# Shaping a nanobody against ribosomal protein bS6

Target, bacterial small ribosomal subunit protein bS6: MLREYDFTIITKGDLVESEHHKVLQGYENLMTIKGGEILKRDDWGSKRLAYPIGKSFRGNYVNYDFVGAPDSVAEMERLMRIDDNVLRYLVVRMDEESDGAIDVSARKAELAKQDREAKEAEMKRRKE

Starting nanobody: QVQLVESGGGSVQAGGSLRLSCAASGQTFSIDAMGWFRQAPGKEREGVAALLIIIGKTYYADSVKGRFTVSLDNAKNTVYLQMNSLKPEDTALYYCAAYYMGRTVHLNGNNAAYWGQGTQVTVSA

The predicted pose of the binder on its target:
Amino acid sequence: MLREYDFTIITKGDLVESEHHKVLQGYENLMTIKGGEILKRDDWGSKRLAYPIGKSFRGNYVNYDFVGAPDSVAEMERLMRIDDNVLRYLVVRMDEESDGAIDVSARKAELAKQDREAKEAEMKRRKE
Amino acid sequence: QVQLVESGGGSVQAGGSLRLSCAASGQTFSIDAMGWFRQAPGKEREGVAALLIIIGKTYYADSVKGRFTVSLDNAKNTVYLQMNSLKPEDTALYYCAAYYMGRTVHLNGNNAAYWGQGTQVTVSA
Repeated sequence: MLREYDFTIITKGDLVESEHHKVLQGYENLMTIKGGEILKRDDWGSKRLAYPIGKSFRGNYVNYDFVGAPDSVAEMERLMRIDDNVLRYLVVRMDEESDGAIDVSARKAELAKQDREAKEAEMKRRKE
Repeated sequence: QVQLVESGGGSVQAGGSLRLSCAASGQTFSIDAMGWFRQAPGKEREGVAALLIIIGKTYYADSVKGRFTVSLDNAKNTVYLQMNSLKPEDTALYYCAAYYMGRTVHLNGNNAAYWGQGTQVTVSA
């Protein structure tokens, strides 16, 4: 059964752009097997790490919302734990235990609505 | 190992506010996320709020959105739950929990590695 995930991956900050995208593409392929689908991808860019990981002081952050099979996510986690180009990852399972099918179009619309509301709230705080 | 201690619970009238604290001690550098949960008598434990520490993202149950805010004080290794506009249905034993690095975070509390003992919140009509 497919589940919805909020997934963040942090790659080494010193990867050249092509290697960074190659790393991401490998995990994106795993997100989409067995009927999985990426609902939203947010590139958060290069950020300073709160503390160094190995020799890395910066990482490239990418955030996904996706629907995928739990065993595919387990394989992603396994590979990320041994991937030298991945500094850290965080997987959040968004849905409750439910037998209902996920309405992908509805989820995409809700994610877009939430993004607009977050931007409007941030603009309001900046004016105040 | 990590120990979690909740505080700040108590009794308040509807419309009031409380701030809960969850102080973490021990090997806290290994914690990627922390969550707040509650359990009313005769009901299942439910997720209230979560904070993904390494990325600063927060989640809230629909029943508390706009009323509750989770925040972190890194210097004190303490997570707070600010609870405003309290309702009688918010009455419950409130727990904090922590997720060890590398674990999938389930917003219902599954896979949480450490739990506190809880602090009681009682909201009178």

The site centres on the target's β-sheet. The binder's CDR2 covers target Thr8, Trp44, Tyr61 and Leu90, while CDR3 pairs with the strand spanning Val91 to Arg93. Salt bridges join binder Asp32 to target Arg88 and binder Lys57 to target Asp6. Numbering is sequential along each chain, following no antibody scheme.

All structures and binding outcomes here are computed predictions, not measurements.

## Round 1: Val105Trp

Val105Trp is predicted to be strongly deleterious. The valine rests against target Val92 and forms backbone hydrogen bonds with Val91 and Arg93. With tryptophan, the binder cannot be placed reliably, perhaps because the bulky ring obstructs this strand pairing.

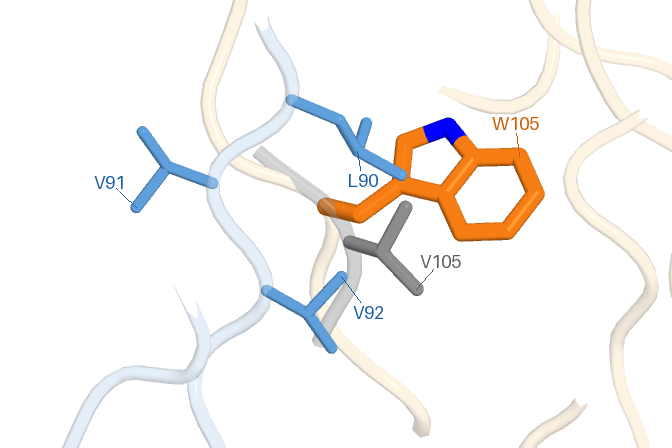
Val105Trp beside target Leu90, Val91 and Val92, with the old side chain gray, the new orange and the target blue. Dashes in these pictures mark polar contacts in a single prediction; the description keeps to bonds found in a majority of the models.

## Round 2: Ile55Phe

Ile55Phe is predicted to be neutral and is not kept. The ring retains target Thr8, Tyr61 and Leu90, leaves Trp44, and reaches Ile10, Arg88 and Tyr89, apparently an even trade.

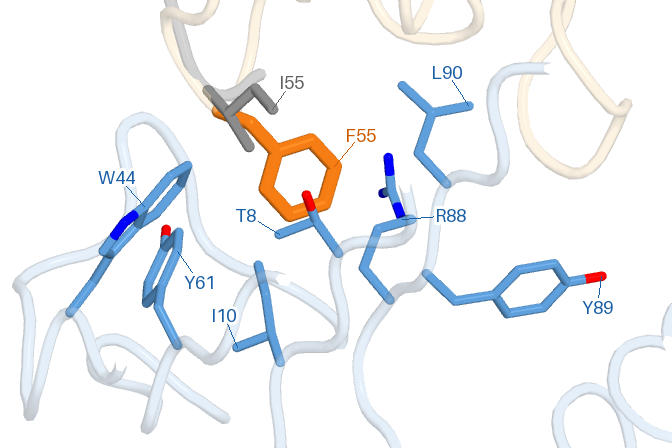
Ile55Phe among target Ile10, Trp44 and Tyr61.

## Round 3: Phe29Gly, Leu52Asn and Ile54Leu

Together these replacements outperform the start in silico and become the running best. Binder Phe29 has no stable partner, whereas the Gly29 backbone hydrogen-bonds to target Tyr51. Asn52 keeps target Leu90 and exchanges Val92 packing for a hydrogen bond to Thr8, a polar foothold suited to an amide. Leu54 keeps target Arg88 and adds Thr8 and Ile10. Their individual contributions cannot be separated.

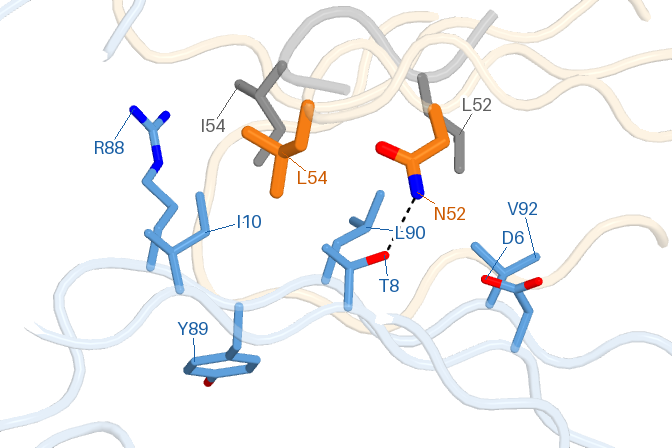
Ile54Leu and Leu52Asn near target Thr8, Ile10, Arg88 and Leu90.

## Round 4: Ala113Ser

Ala113Ser is predicted to be beneficial and is carried forward. Neither residue at this CDR3 position touches the target consistently, so contacts do not explain the gain.

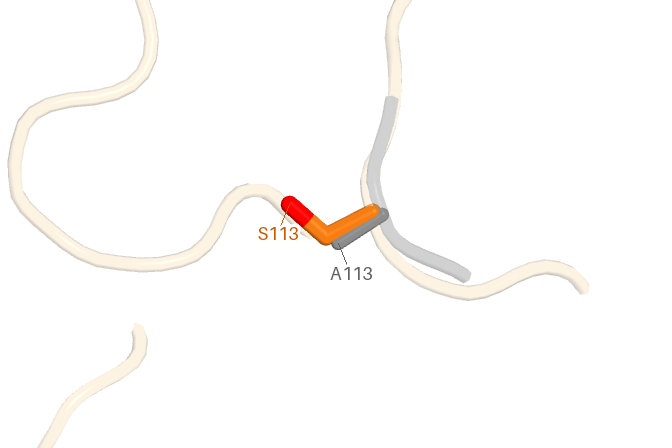
Ala113Ser, with no target residue close enough to draw.

## Round 5: Ser30Leu, Leu54Met and Tyr59Gly

This combination underperforms the running best by a wide margin in silico. Binder Leu30 gains target Tyr51, and Met54 trades target Arg88 and Tyr89 for Leu90. Gly59 forfeits the tyrosine's hydrogen bond and packing with target Asp6 and only grazes Met94. The binder shifts, bringing its Glu46 near target Glu96, where like charges may repel.

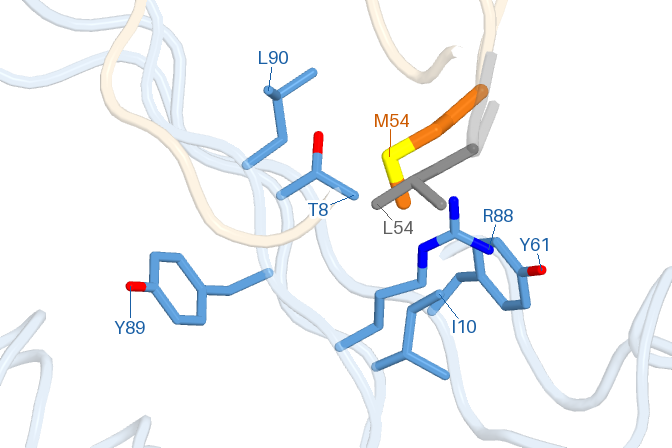
Leu54Met near target Thr8, Ile10 and Leu90.

## Round 6: Ala33Val and Leu54Phe

The pair is predicted to be strongly deleterious. Val33 loses most of alanine's contact with target Leu90, while Phe54 leaves target Thr8 and Tyr89 for the loop around Tyr51. The binder moves, and its Asn52 loses the hydrogen bond to target Thr8. Either larger side chain could be crowding the sheet.

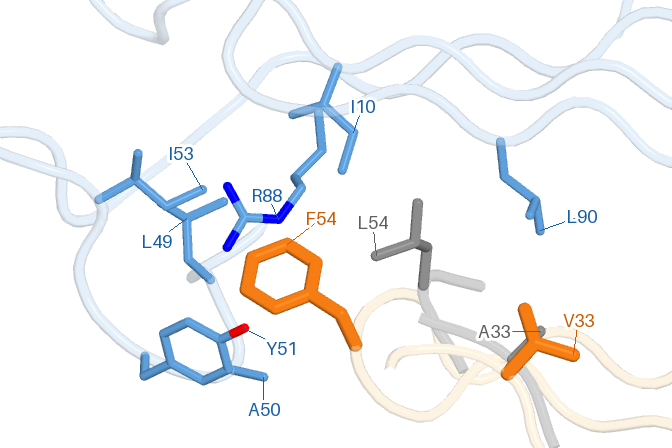
Leu54Phe and Ala33Val with target Ile10, Tyr51 and Leu90.

## Round 7: Ile55Asp and Val105Trp

These replacements underperform severely in silico, yielding no dependable complex. Aspartate would put a charge where isoleucine meets target Trp44, Tyr61 and Asn63. However, Val105Trp alone is similarly disruptive, so aspartate's own effect is unknown.

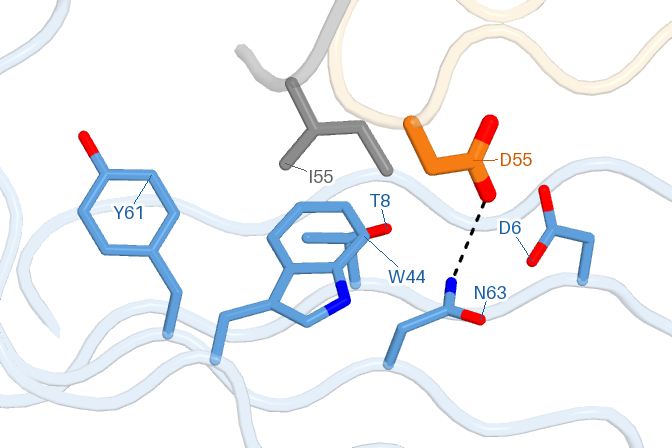
Ile55Asp near target Trp44, Tyr61 and Asn63.

## Round 8: Gly29Val, Ile55Gly and Tyr59Ser

The trio is predicted to be highly deleterious, leaving the binder's placement uncertain. Gly55 removes the side chain covering target Trp44 and Tyr61, and Ser59 is probably too short to reach target Asp6. Val29 adds bulk where glycine skims target Arg88. Any of these could contribute.

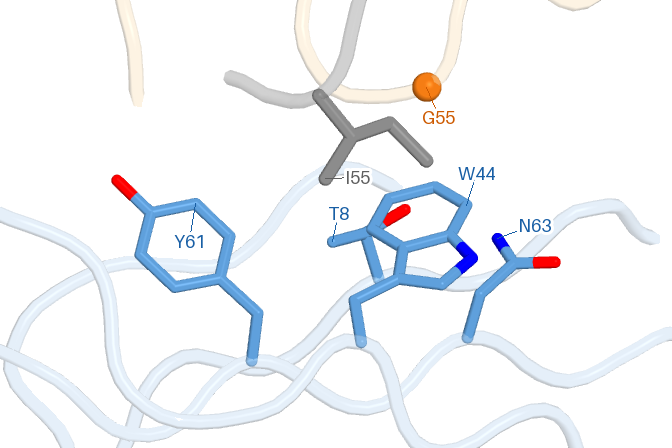
Ile55Gly beside target Thr8, Trp44, Tyr61 and Asn63.

## Round 9: Tyr59Met

Tyr59Met underperforms the running best in silico. Methionine still lies against target Asp6 and Met94 and adds Val92, but cannot donate a hydrogen bond to Asp6. This suggests that tyrosine's hydroxyl is worth more than the extra packing.

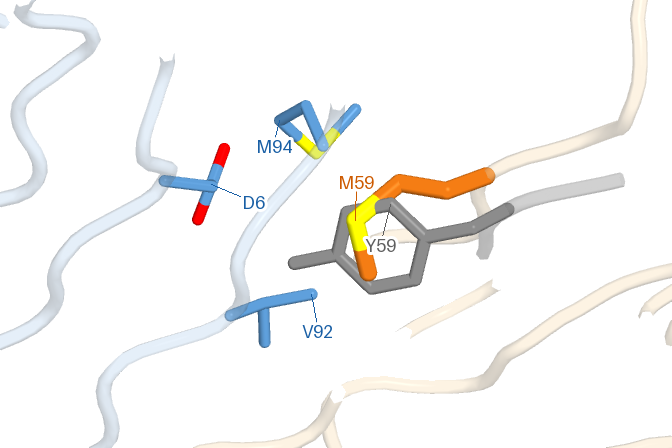
Tyr59Met with target Asp6, Val92 and Met94.

## Round 10: Gly29Arg, Asp32Glu and Lys57Met

The predicted effect is strongly deleterious, and no reliable binding arrangement emerges. Met57 cannot reproduce lysine's salt bridge to target Asp6 or its hydrogen bond to Asn63. Glu32 lengthens the acidic partner of target Arg88, and Arg29 adds positive charge nearby. Disturbed charge pairing is a plausible cause, though no replacement is isolated.

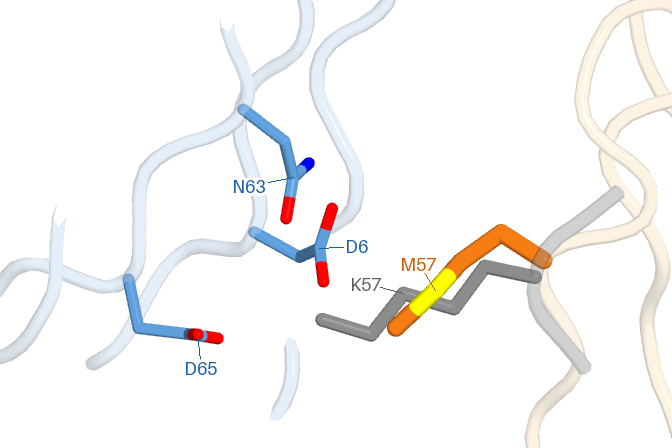
Lys57Met, overlaid on the earlier design's pose, near target Asp6, Asn63 and Asp65.

## Round 11: Leu107Asn

Leu107Asn is predicted to be deleterious. Leucine covers target Val92 and Met94, whereas asparagine hydrogen-bonds to target Glu96, which binder Asn108 no longer touches. The polar bond seems a poor substitute for covering a hydrophobic patch.

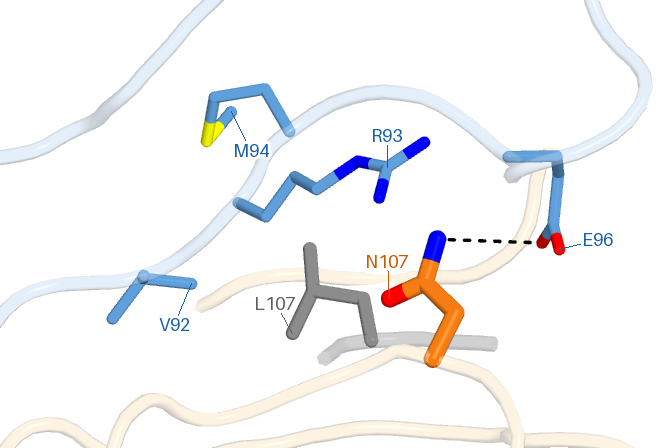
Leu107Asn beside target Val92, Met94 and Glu96.

## Round 12: Leu54Ile, Ile55Leu and Tyr59Ile

In silico, this set greatly underperforms the running best. Ile54 trades target Thr8 and Tyr89 for Tyr61, Leu55 adds target Thr8, and Ile59 loses the hydrogen bond to target Asp6. Binder His106 also leaves target Arg93, and binder Lys65 approaches the similarly charged target Arg107. The missing hydroxyl echoes round 9 but may explain only part of the drop.

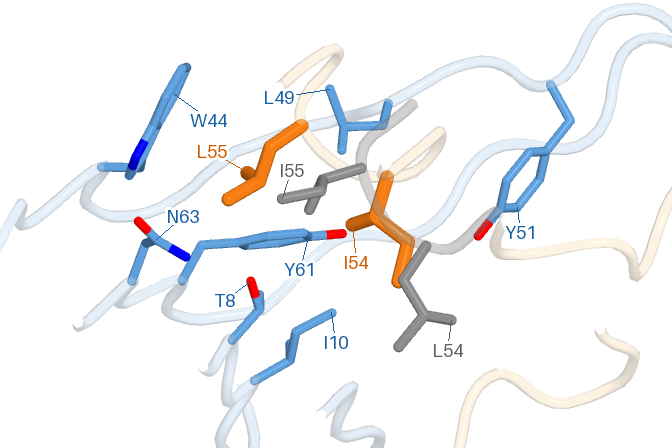
Leu54Ile and Ile55Leu among target Thr8, Ile10, Trp44 and Tyr61.

## Round 13: Ile53Leu and Thr104Glu

The pair is predicted to be beneficial and joins the running best. Binder Leu53 reaches target Ile53, where the old side chain has no lasting contact. Binder Thr28 and Gly29 also gain hydrogen bonds to that target residue's backbone.

Glu104 keeps target Val91 but replaces threonine's hydrogen bond to target Glu77 with a close approach of like charges, normally unfavorable. Better engagement of the target loop may outweigh this, although neither replacement is tested alone.

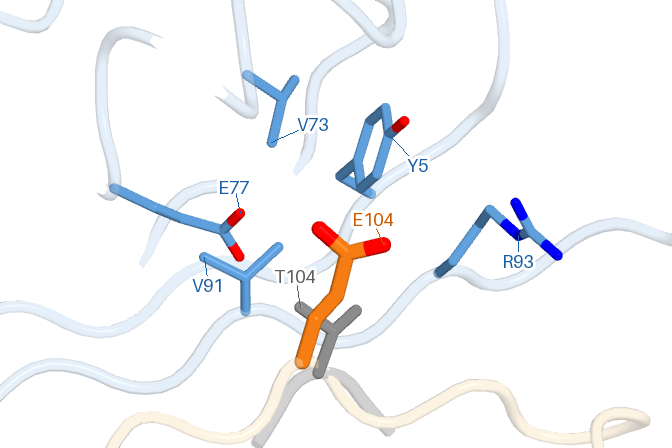
Thr104Glu near target Glu77, Val91 and Arg93.

## Round 14: Ile55Leu

Alone, Ile55Leu is predicted to be neutral, so isoleucine stays. Leucine preserves contact with target Trp44, Tyr61 and Asn63 and the backbone hydrogen bond to Tyr51, while exchanging Leu49 for Thr8. Binder Leu72 loses target Ile53. Taken with round 2, this suggests that position 55 accepts several hydrophobic shapes.

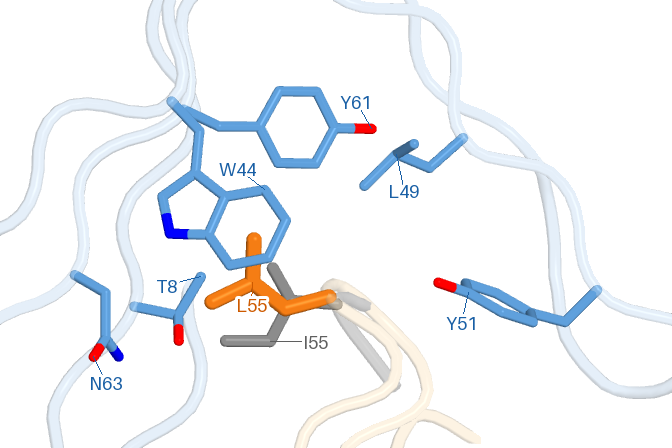
Ile55Leu with target Trp44, Leu49, Tyr51 and Tyr61.

## Round 15: Leu53Pro

Leu53Pro underperforms sharply in silico. Target Ile53 loses both the leucine and its hydrogen bonds with binder Thr28 and Gly29. Proline's short reach and constrained backbone may undo the surface that receives the target loop.

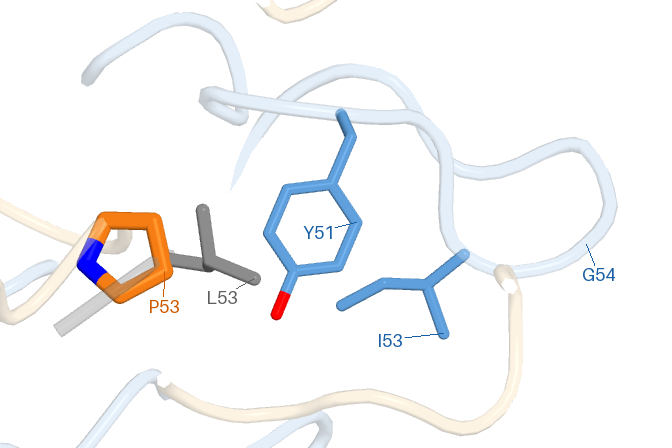
Leu53Pro facing target Tyr51, Ile53 and Gly54.

## Round 16: Asp32Val, Gly102Asp and Arg103Ile

Together these are predicted to be deleterious. Val32 gives up the salt bridge to target Arg88, and binder Thr28 and Gly29 release target Ile53. Asp102 gains contact with target Arg81 and a hydrogen bond to Tyr89, apparently too little to compensate. Ile103, like the arginine, only brushes target Leu90 and Val91.

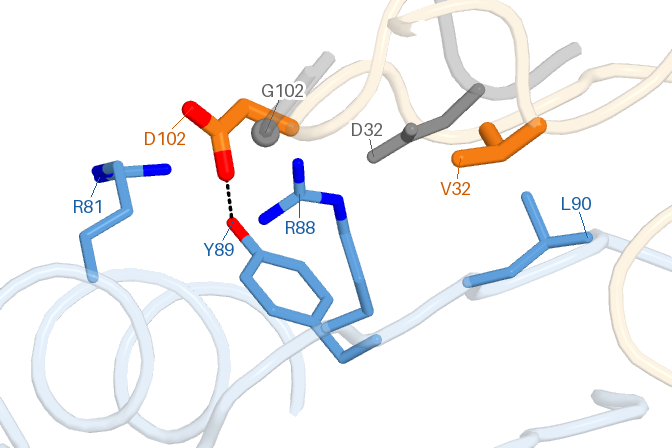
Asp32Val and Gly102Asp near target Arg81, Arg88 and Tyr89.

## Round 17: Gly56Arg

Gly56Arg roughly matches the running best in silico and is not adopted. Glycine's backbone hydrogen bond to target Tyr51 disappears, arginine finds no stable partner, and binder Thr28 and Gly29 lose target Ile53. The contacts do not explain why these losses are tolerated.

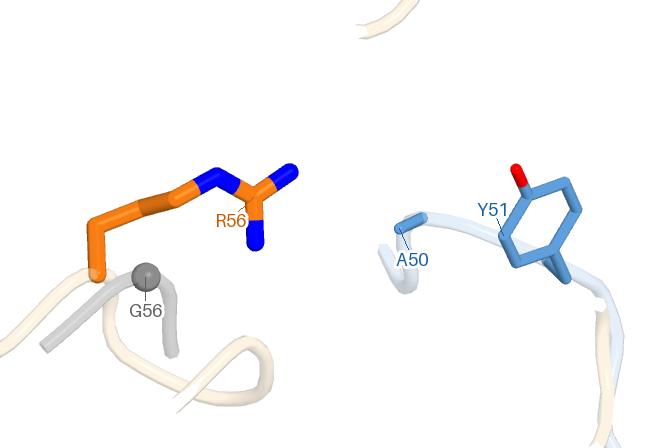
Gly56Arg beside target Ala50 and Tyr51.

## Round 18: Leu107Phe

Leu107Phe is predicted to be neutral, and leucine remains. Phenylalanine keeps the backbone hydrogen bond to target Arg93 but loses packing against Val92 and Met94, so that packing alone is unlikely to explain round 11. Binder Thr28 and Gly29 again release target Ile53, suggesting that their bonds are dispensable.

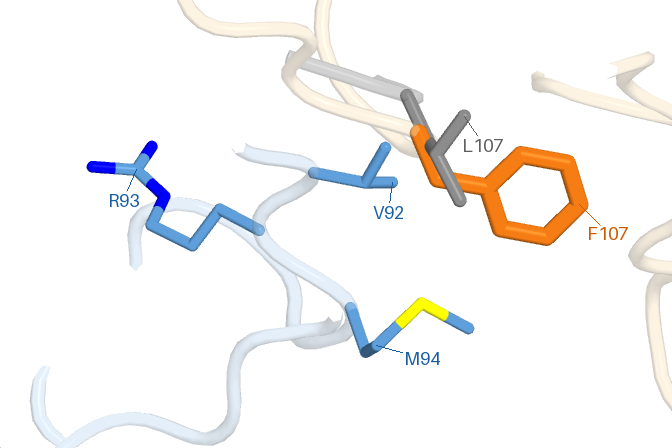
Leu107Phe with target Val92, Arg93 and Met94.

## The resulting design

The best design comes from round 13 and far outperforms the start in silico. It carries Phe29Gly, Leu52Asn, Ile53Leu, Ile54Leu, Thr104Glu and Ala113Ser, and its interface is modelled with confidence.

Final sequence: QVQLVESGGGSVQAGGSLRLSCAASGQTGSIDAMGWFRQAPGKEREGVAALNLLIGKTYYADSVKGRFTVSLDNAKNTVYLQMNSLKPEDTALYYCAAYYMGREVHLNGNNASYWGQGTQVTVSA

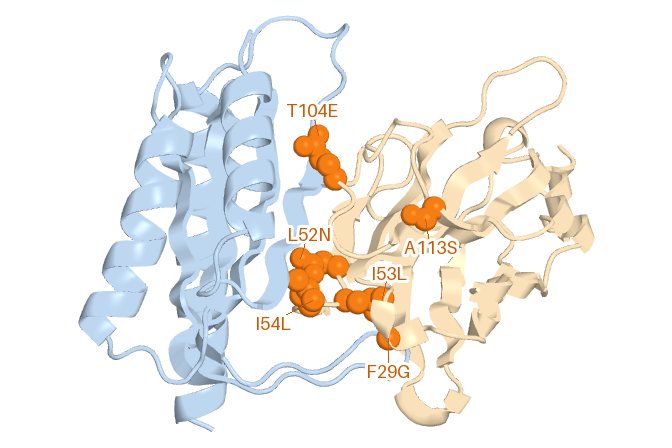
The whole final complex, with the target pale blue, the binder pale orange and the changed side chains as orange spheres.

## What this target wants from a binder

The predictions favor hydrophobic coverage of the sheet, with binder Leu54 over target Thr8 and Ile10, and isoleucine, leucine or phenylalanine at position 55 beside target Tyr61. Binder Leu53 meets the target's Ile53 loop, and Asn52 hydrogen-bonds to target Thr8, although the gains at positions 52 to 54 come only from combined replacements.

The favored designs also retain polar anchors: binder Asp32 opposite target Arg88, Lys57 opposite target Asp6 and Asp65, and the Tyr59 hydroxyl on target Asp6. In CDR3, they keep compact Val105 paired with the target strand, and leucine or phenylalanine at 107.

Single replacements argue against tryptophan at binder position 105, proline at 53, methionine at 59 and asparagine at 107. Less directly, the predictions for combined replacements discourage enlarging positions 33 and 54 together, stripping back side chains 55 and 59, or removing the salt bridges.